# Fitting a nanobody to a ribosome silencing factor

A surface that mixes aromatic rings with charged groups sets a binder two tasks: to cover the nonpolar side chains closely, and to leave each charge with either water or a partner. The ribosome silencing factor of Vampirovibrio presents such a surface to the nanobody examined here.

Target sequence: MTQTPQNTMSAFELAVLAANLAEAKKASETLVLDTGKVSYLADYFVICTGDSPAQIRTIADEIDKAFRKHGQVRIGSELDKTYRWCLLDYGDVVIHVMHRNEREFYQLENFWSHANVVAPEKWLNRSLPEAS

Starting nanobody: QVKLQESGGGLVQPGGSLRLSCASSVPVSSINVMGWYRQAPGKQRELVAGIVLRRSIVYADSVKGRFTISRDDAKNTVFLQMNSLTTEDTAVYYCNAKDSPNDEFKEYWGQGTQVTVSS

Co-folded model of the target and the binder:
Amino acid sequence: MTQTPQNTMSAFELAVLAANLAEAKKASETLVLDTGKVSYLADYFVICTGDSPAQIRTIADEIDKAFRKHGQVRIGSELDKTYRWCLLDYGDVVIHVMHRNEREFYQLENFWSHANVVAPEKWLNRSLPEAS
Amino acid sequence: QVKLQESGGGLVQPGGSLRLSCASSVPVSSINVMGWYRQAPGKQRELVAGIVLRRSIVYADSVKGRFTISRDDAKNTVFLQMNSLTTEDTAVYYCNAKDSPNDEFKEYWGQGTQVTVSS
Repeated sequence: MTQTPQNTMSAFELAVLAANLAEAKKASETLVLDTGKVSYLADYFVICTGDSPAQIRTIADEIDKAFRKHGQVRIGSELDKTYRWCLLDYGDVVIHVMHRNEREFYQLENFWSHANVVAPEKWLNRSLPEAS
Repeated sequence: QVKLQESGGGLVQPGGSLRLSCASSVPVSSINVMGWYRQAPGKQRELVAGIVLRRSIVYADSVKGRFTISRDDAKNTVFLQMNSLTTEDTAVYYCNAKDSPNDEFKEYWGQGTQVTVSS
């Protein structure tokens, strides 16, 4: 019978995985934010942009599927039925997949203006551990 | 239309505490982004704290560790607990809600509540 997945990745590596999966599904304006350690905040936020509900759903589903393979249990999500803004909460990593119009209106990245932006060079080409 | 009403402001000594409330005319659980902003005389309005999609919380660096945002869905109210106040916290505090029901983007502001930190 199948073995229970084990977490083999740090919060940073999980954020990198999410960002690369979003890029593989043609997301744009992908940001990885290091929010620093605060007791009620995630360690990393990933924000990315899609241009249709179908693309946004695909990005969210691929991220969740990959995270489950790495032993991550989603502790919350917020999905409206229109798939214009999907939030996936895994505790240490929170992912926002937003339609371009919502991205522009809410400007969520401005809420974390003091967070460290992880440069694309540090995540776009990074090799990650394989799922066990 | 969403109506927001702030309360709980007032005069307080440095080191003191206040709790602000923002009552909403609709369920706060149905609003995508709620937050507190403040504006001191001669300054631009700035974000103090926010709650995004009921889960993600953000604070301005100047208030981290001293202020706590929360909400009570049963009371349709968002709170801002302000501890260890200093004179630099003196401002009008505004409640804000942003929502994007299908085809419309809406932003709402309360009327504001004055917080004055003074000896």

All structures and all gains or losses in binding are computed predictions, untested by experiment. Residues are numbered sequentially along each chain, without an antibody numbering scheme.

At the start, the nanobody's first binding loop, CDR1, meets target Trp85 and Tyr106. CDR2 spans the target's Trp85, Phe111 and Trp112 and its acidic Glu78 and Asp89, while CDR3 lies along the helical stretch bearing target Phe105 and Tyr106. Both chains have a Phe105. Each mutant is made by editing the best nanobody so far, the incumbent, and is compared with it.

## Alanine for Ser100

With alanine in place of Ser100, predicted binding is essentially unchanged. Serine rests against target Tyr106 and hydrogen-bonds to it through both side chain and backbone, whereas alanine only grazes it. Those bonds seem to bring little net benefit, perhaps because water serves about as well. The starting design remains the incumbent.

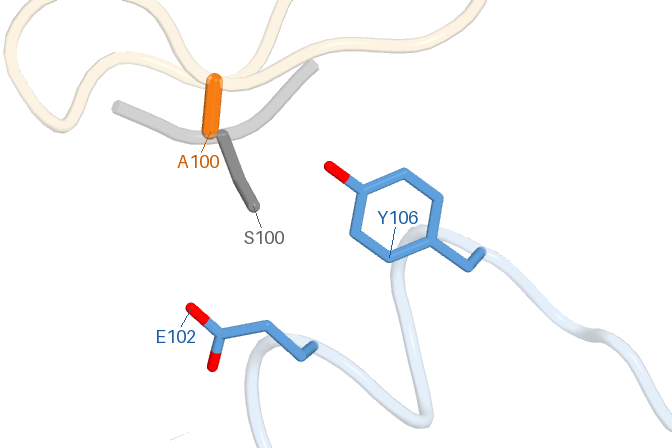
Alanine (orange) in place of binder Ser100 (gray), with target Glu102 and Tyr106 (blue). Only one of the repeated predictions is pictured each time, with dashes for its possible hydrogen bonds; the text counts only contacts that most of the models share.

## Threonine for Ser100, glycine for Asp103

The mutant with threonine in place of Ser100 and glycine in place of Asp103 ranks higher. Threonine keeps a hydrogen bond to target Tyr106 and, being a methyl group larger, also reaches target Thr82. Position 103 has no steady contact before or after. Elsewhere, binder Leu53 gains contact with target Asp80. Either edit could be responsible, and both are carried forward.

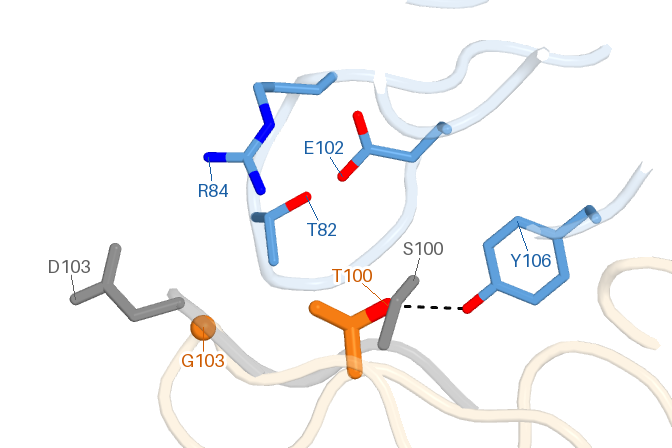
Threonine and glycine in place of binder Ser100 and Asp103, near target Thr82, Arg84 and Tyr106.

## Alanine for Val58

Alanine in place of Val58 is predicted to be advantageous. Both side chains lie against target Phe111 and Trp112, so the contacts alone do not explain the gain. A single methyl may fit beside these rings more easily than branched valine. Ala58 joins the incumbent.

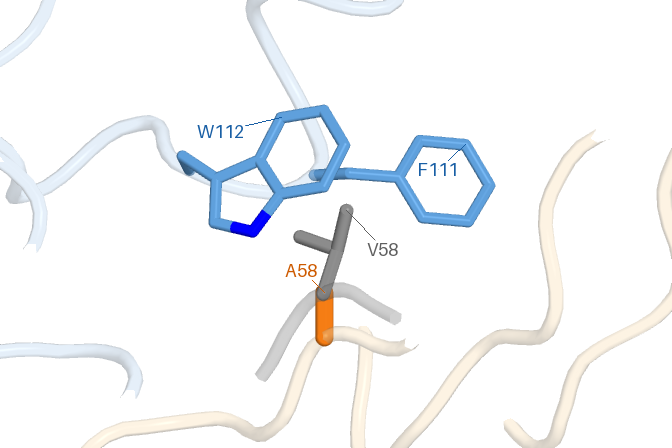
Alanine in place of binder Val58, beside target Phe111 and Trp112.

## Glutamate for Ala58, serine for Asp99, alanine for Thr100

Glutamate in place of Ala58, serine in place of Asp99 and alanine in place of Thr100 greatly reduce predicted binding. Glutamate hydrogen-bonds to target Trp112, but brings a charge among aromatic rings, where shedding water is probably costly. Serine forfeits the salt bridge from Asp99 to target Lys81, and alanine gives up threonine's hold on target Thr82 and Tyr106. Any of these could contribute, and none is kept.

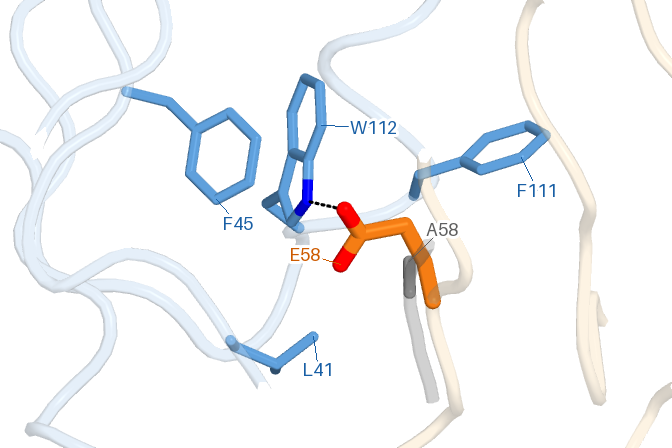
Glutamate in place of binder Ala58, with target Leu41, Phe45, Phe111 and Trp112.

## Glycine for Ser56, leucine for Phe105, aspartate for Glu107

A mutant combining glycine in place of Ser56, leucine in place of Phe105 and aspartate in place of Glu107 ranks lower. Leucine still meets target Phe105 but lacks the old ring's reach to target Asn101 and Glu102. Aspartate comes against target Phe105, while glycine, like serine, hardly engages the target. The whole pose shifts, making the cause hard to localize. The incumbent stands.

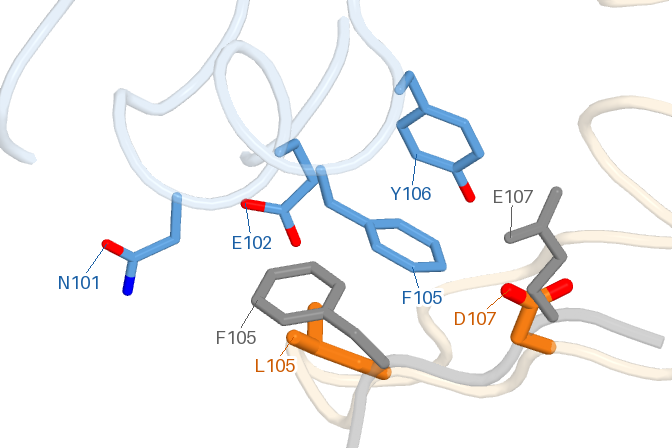
Leucine and aspartate in place of binder Phe105 and Glu107, facing target Asn101, Glu102 and Phe105.

## Isoleucine for Val33, Val52 and Ser56

Predicted binding is improved by isoleucine in place of each of Val33, Val52 and Ser56. Ile33 keeps valine's partners, and Ile52 exchanges target Leu108 for Trp112 while staying against Trp85 and Phe111. The clearest change is at position 56: serine only skirts target Phe45, Leu87, Val94 and Trp112, but isoleucine nestles among them. Covering this nonpolar patch plausibly helps, although this mutant cannot apportion the gain. All three edits are carried forward.

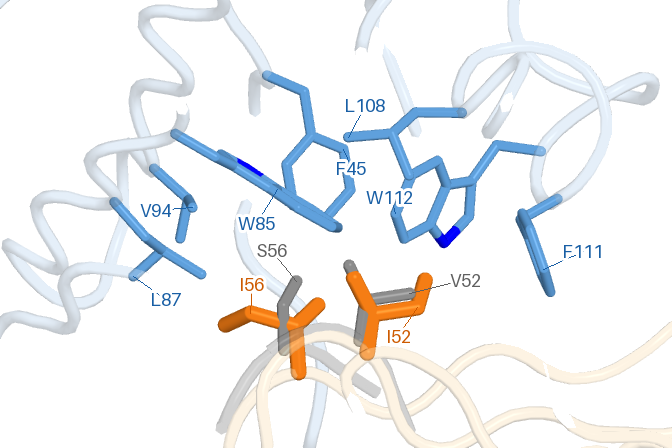
Isoleucines in place of binder Val52 and Ser56, among target Phe45, Trp85, Leu87, Val94, Phe111 and Trp112.

## Valine for Ile33

Restoring valine in place of Ile33 is predicted to be tolerated. Either residue contacts target Trp85, Tyr106 and Phe111. The extra carbon appears dispensable, which points to position 52, position 56 or both as the source of the preceding gain. The incumbent keeps Ile33.

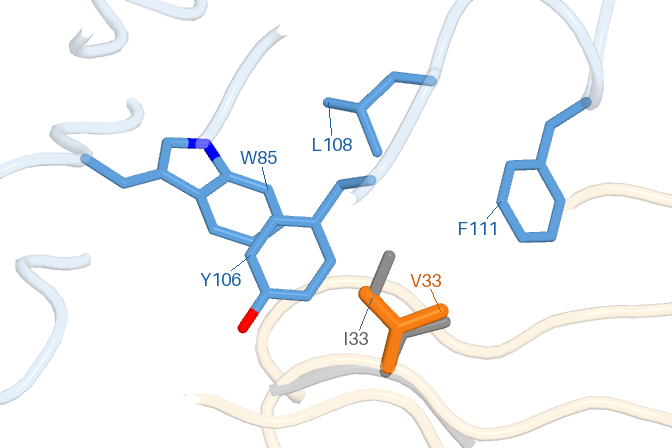
Valine in place of binder Ile33, with target Trp85, Tyr106, Leu108 and Phe111.

## Histidine for Phe105

Histidine in place of the binder's Phe105 ranks about level with the incumbent. Its ring preserves the contacts with target Asn101, Glu102 and Phe105 and adds a hydrogen bond to Glu102. That bond may merely repay the cost of partly burying a more polar ring. Phenylalanine stays.

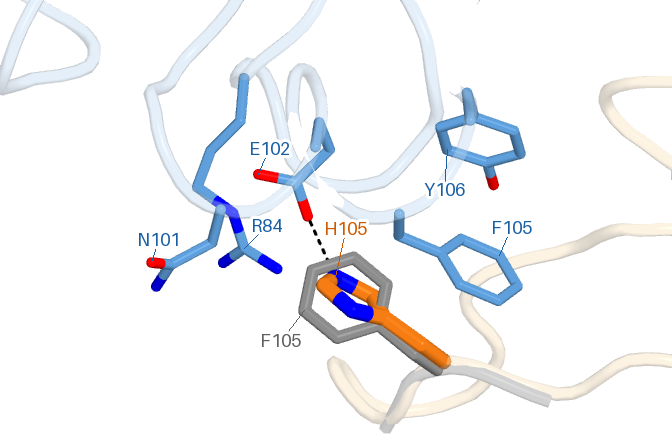
Histidine in place of binder Phe105, beside target Asn101, Glu102 and Phe105.

## Asparagine for Asp99, isoleucine for Thr100, tryptophan for Phe105

Together, asparagine in place of Asp99, isoleucine in place of Thr100 and tryptophan in place of Phe105 are predicted to be severely damaging. Asparagine resembles aspartate in shape but is neutral, and the salt bridge to target Lys81 disappears. Isoleucine leans on target Glu102, Phe105 and Tyr106 without threonine's hydrogen bonds, and tryptophan loses contact with target Glu102. Added bulk apparently fails to offset the polar losses, and the edits are discarded.

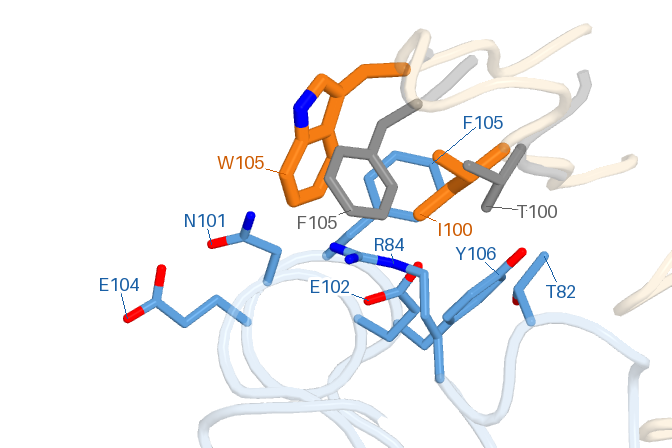
Isoleucine and tryptophan in place of binder Thr100 and Phe105, near target Asn101, Glu102, Phe105 and Tyr106.

## Valine for Ala58, aspartate for Gly103, histidine for Phe105

With valine in place of Ala58, aspartate in place of Gly103 and histidine in place of Phe105, predicted binding is reduced. Valine still meets target Phe111 and Trp112, aspartate only brushes target Arg84, and histidine again bonds to target Glu102. In the single edits, histidine is tolerated and valine ranks below alanine, so valine is a likely contributor, though aspartate may share the cost. The incumbent is retained.

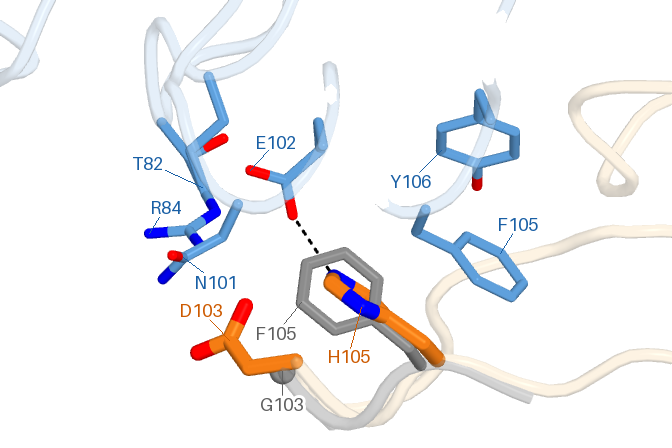
Histidine and aspartate in place of binder Phe105 and Gly103, with target Arg84, Asn101, Glu102 and Phe105.

## Glutamate for Gly50, leucine for Arg55, tyrosine for Asp99

The mutant carrying glutamate in place of Gly50, leucine in place of Arg55 and tyrosine in place of Asp99 ranks far lower. It cannot be placed reliably on the target, so only the old contacts offer clues. Arg55 and Asp99 form salt bridges with target Asp89 and Lys81, respectively, which their replacements cannot make. Gly50 lies close to target Phe111, where a charge may be unwelcome. Nothing is carried forward.

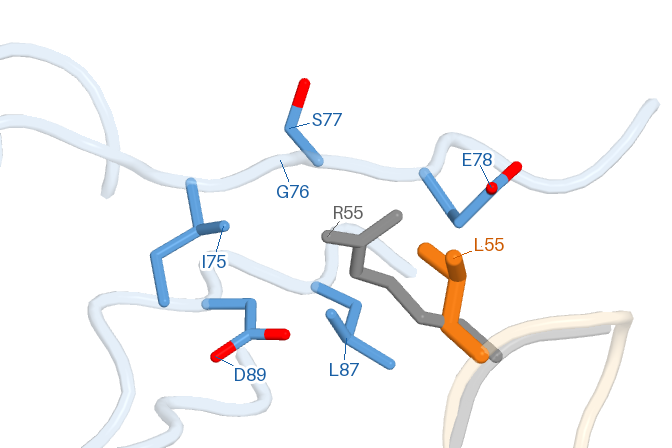
Leucine in place of binder Arg55, overlaid on the incumbent's pose near target Ile75, Gly76, Glu78 and Asp89.

## Glycine for Ala58 and Asp99

Glycine in place of both Ala58 and Asp99 is predicted to be damaging. Without its methyl, position 58 loses target Phe111 and scarcely reaches Trp112, while position 99 loses its bridge to target Lys81. Glycine may also loosen the backbone. These effects cannot be separated here, and both original residues stay.

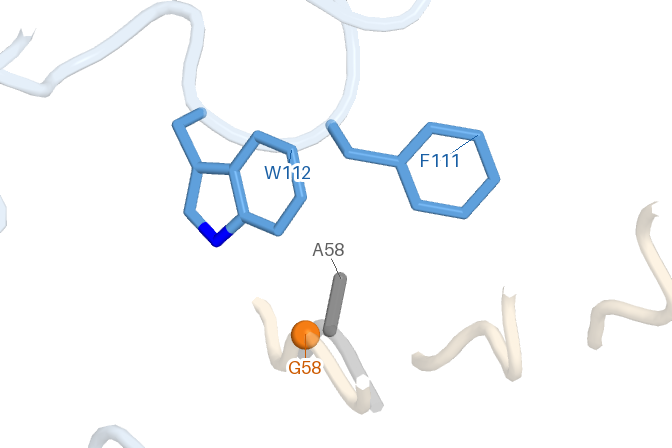
Glycine in place of binder Ala58, beside target Phe111 and Trp112.

## Tryptophan for Leu53

Tryptophan in place of Leu53 sharply reduces predicted binding. Leucine sits among target Glu78, Asp80, Trp85 and Leu87, and the larger indole trades Leu87 for Leu79. Nearby, binder Arg55 loses both its contact with target Glu78 and its hydrogen bond to the backbone of target Ile75. The ring seems too large to fit without disturbing this neighbor, and leucine is kept.

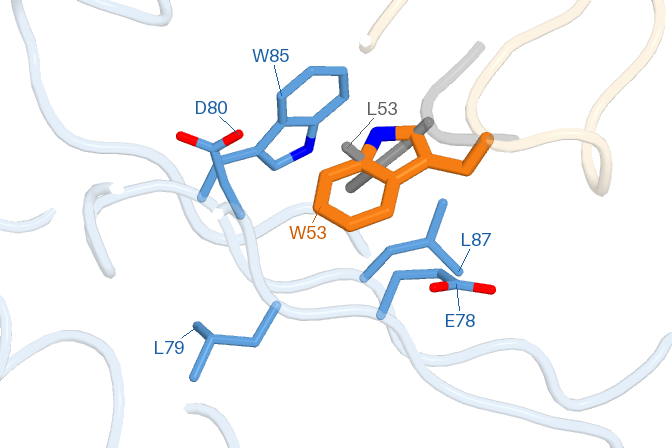
Tryptophan in place of binder Leu53, among target Glu78, Leu79, Asp80, Trp85 and Leu87.

## Leucine for Thr100, methionine for Phe105

Pairing leucine in place of Thr100 with methionine in place of Phe105 gives a mutant that ranks lower. Leucine spreads along the target helix and keeps the backbone hydrogen bond to target Tyr106, but loses the side-chain bond and the contact with target Thr82. Methionine retains only target Phe105 of the ring's partners. The missing hydroxyl, the missing ring or both may be responsible, and neither edit is adopted.

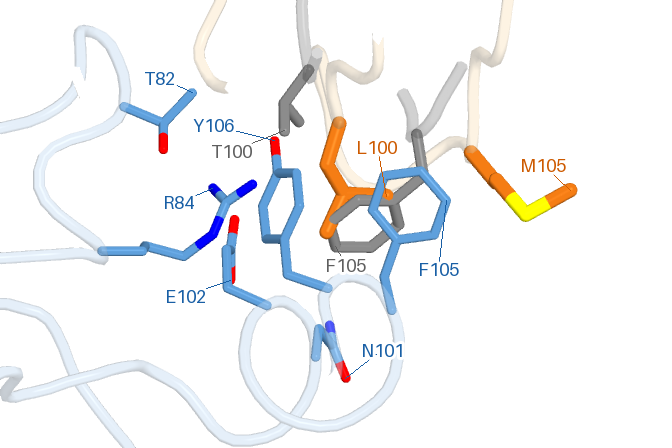
Leucine and methionine in place of binder Thr100 and Phe105, near target Thr82, Glu102, Phe105 and Tyr106.

## Glutamine for Lys98

Glutamine in place of Lys98 leaves predicted binding about the same. Lysine lies along target Phe105 and Tyr106, whereas glutamine meets only Tyr106, and binder Thr100 loses its backbone bond to that tyrosine. Neither the positive charge nor these lost contacts appears essential. The incumbent keeps lysine.

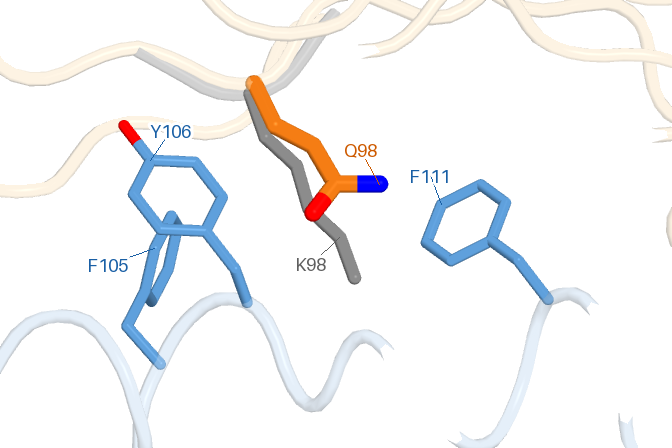
Glutamine in place of binder Lys98, with target Phe105, Tyr106 and Phe111.

## Leucine for Gly50, valine for Leu53, threonine for Gly103

Leucine in place of Gly50, valine in place of Leu53 and threonine in place of Gly103 are predicted to be highly damaging. Leu50 reaches target Phe111 as binder Ile52 loses it, suggesting competition for space. The shorter Val53 gives up target Glu78, Asp80 and Trp85 and hardly reaches Leu87, while binder Arg55 loses its bond to target Ile75. Position 103 remains peripheral, so the CDR2 edits are the likelier causes. All three are dropped.

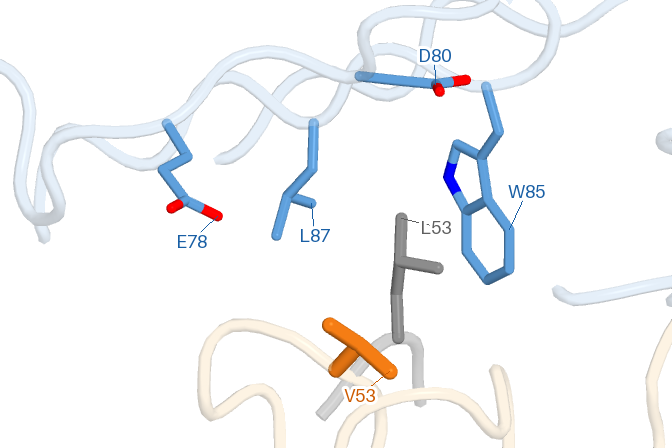
Valine in place of binder Leu53, with target Glu78, Asp80, Trp85 and Leu87.

## Tyrosine for Ser30, methionine for Asn32, leucine for Lys98

With tyrosine in place of Ser30, methionine in place of Asn32 and leucine in place of Lys98, the nanobody ranks much lower. Position 30 loses its backbone hydrogen bond to target Lys81. Methionine stays against target Trp85 and Tyr106 but lacks asparagine's bond to the tyrosine, and leucine keeps lysine's partners. The pose shifts, possibly because the CDR1 bonds help to set it. The incumbent is unchanged.

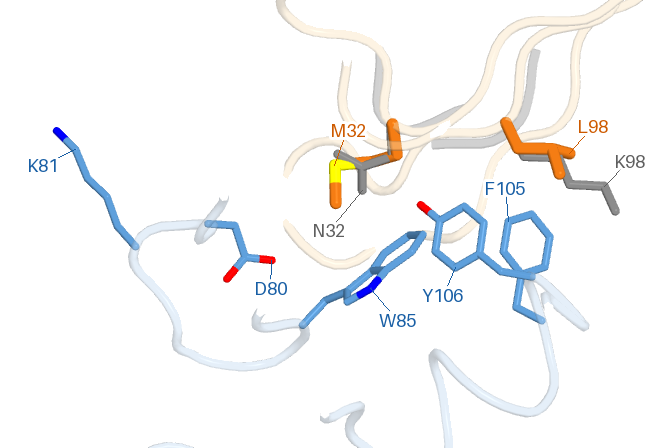
Methionine and leucine in place of binder Asn32 and Lys98, near target Trp85, Phe105 and Tyr106.

## The accumulated edits

The best design is the one that emerges from the triple isoleucine mutant. It differs from the start by Ile33, Ile52, Ile56, Ala58, Thr100 and Gly103. It ranks far higher than the starting nanobody, and its interface is predicted with confidence.

Final sequence: QVKLQESGGGLVQPGGSLRLSCASSVPVSSINIMGWYRQAPGKQRELVAGIILRRIIAYADSVKGRFTISRDDAKNTVFLQMNSLTTEDTAVYYCNAKDTPNGEFKEYWGQGTQVTVSS

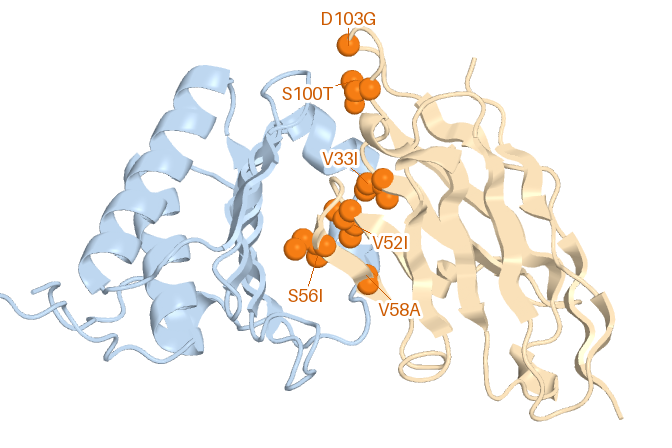
The final complex, with the target pale blue, the binder pale orange and side chains that differ from the start as orange spheres.

## What this target wants from a binder

The predictions favor a closely fitted nonpolar center. Binder Ile52 and Ile56, whose effects are not separated, cover the patch around target Phe45, Trp85, Leu87, Phe111 and Trp112. Leucine suits binder position 53, alanine is preferred to valine at 58, and either valine or isoleucine serves at 33.

Around this center, the favored designs keep matched polar groups: binder Arg55 with target Asp89, binder Asp99 with target Lys81, and binder Asn32 and Thr100 with target Tyr106. Every mutant lacking Asp99 ranks lower, although the support for all these pairings comes from combined edits. A flat ring, phenylalanine or histidine, suits binder position 105, and position 98 accepts glutamine.

The clearest thing to avoid is tryptophan at binder position 53. With less certainty, the predictions also disfavor shortening that leucine, enlarging Gly50, placing a charge or glycine at 58, and trading the surrounding salt bridges and hydrogen bonds for nonpolar bulk.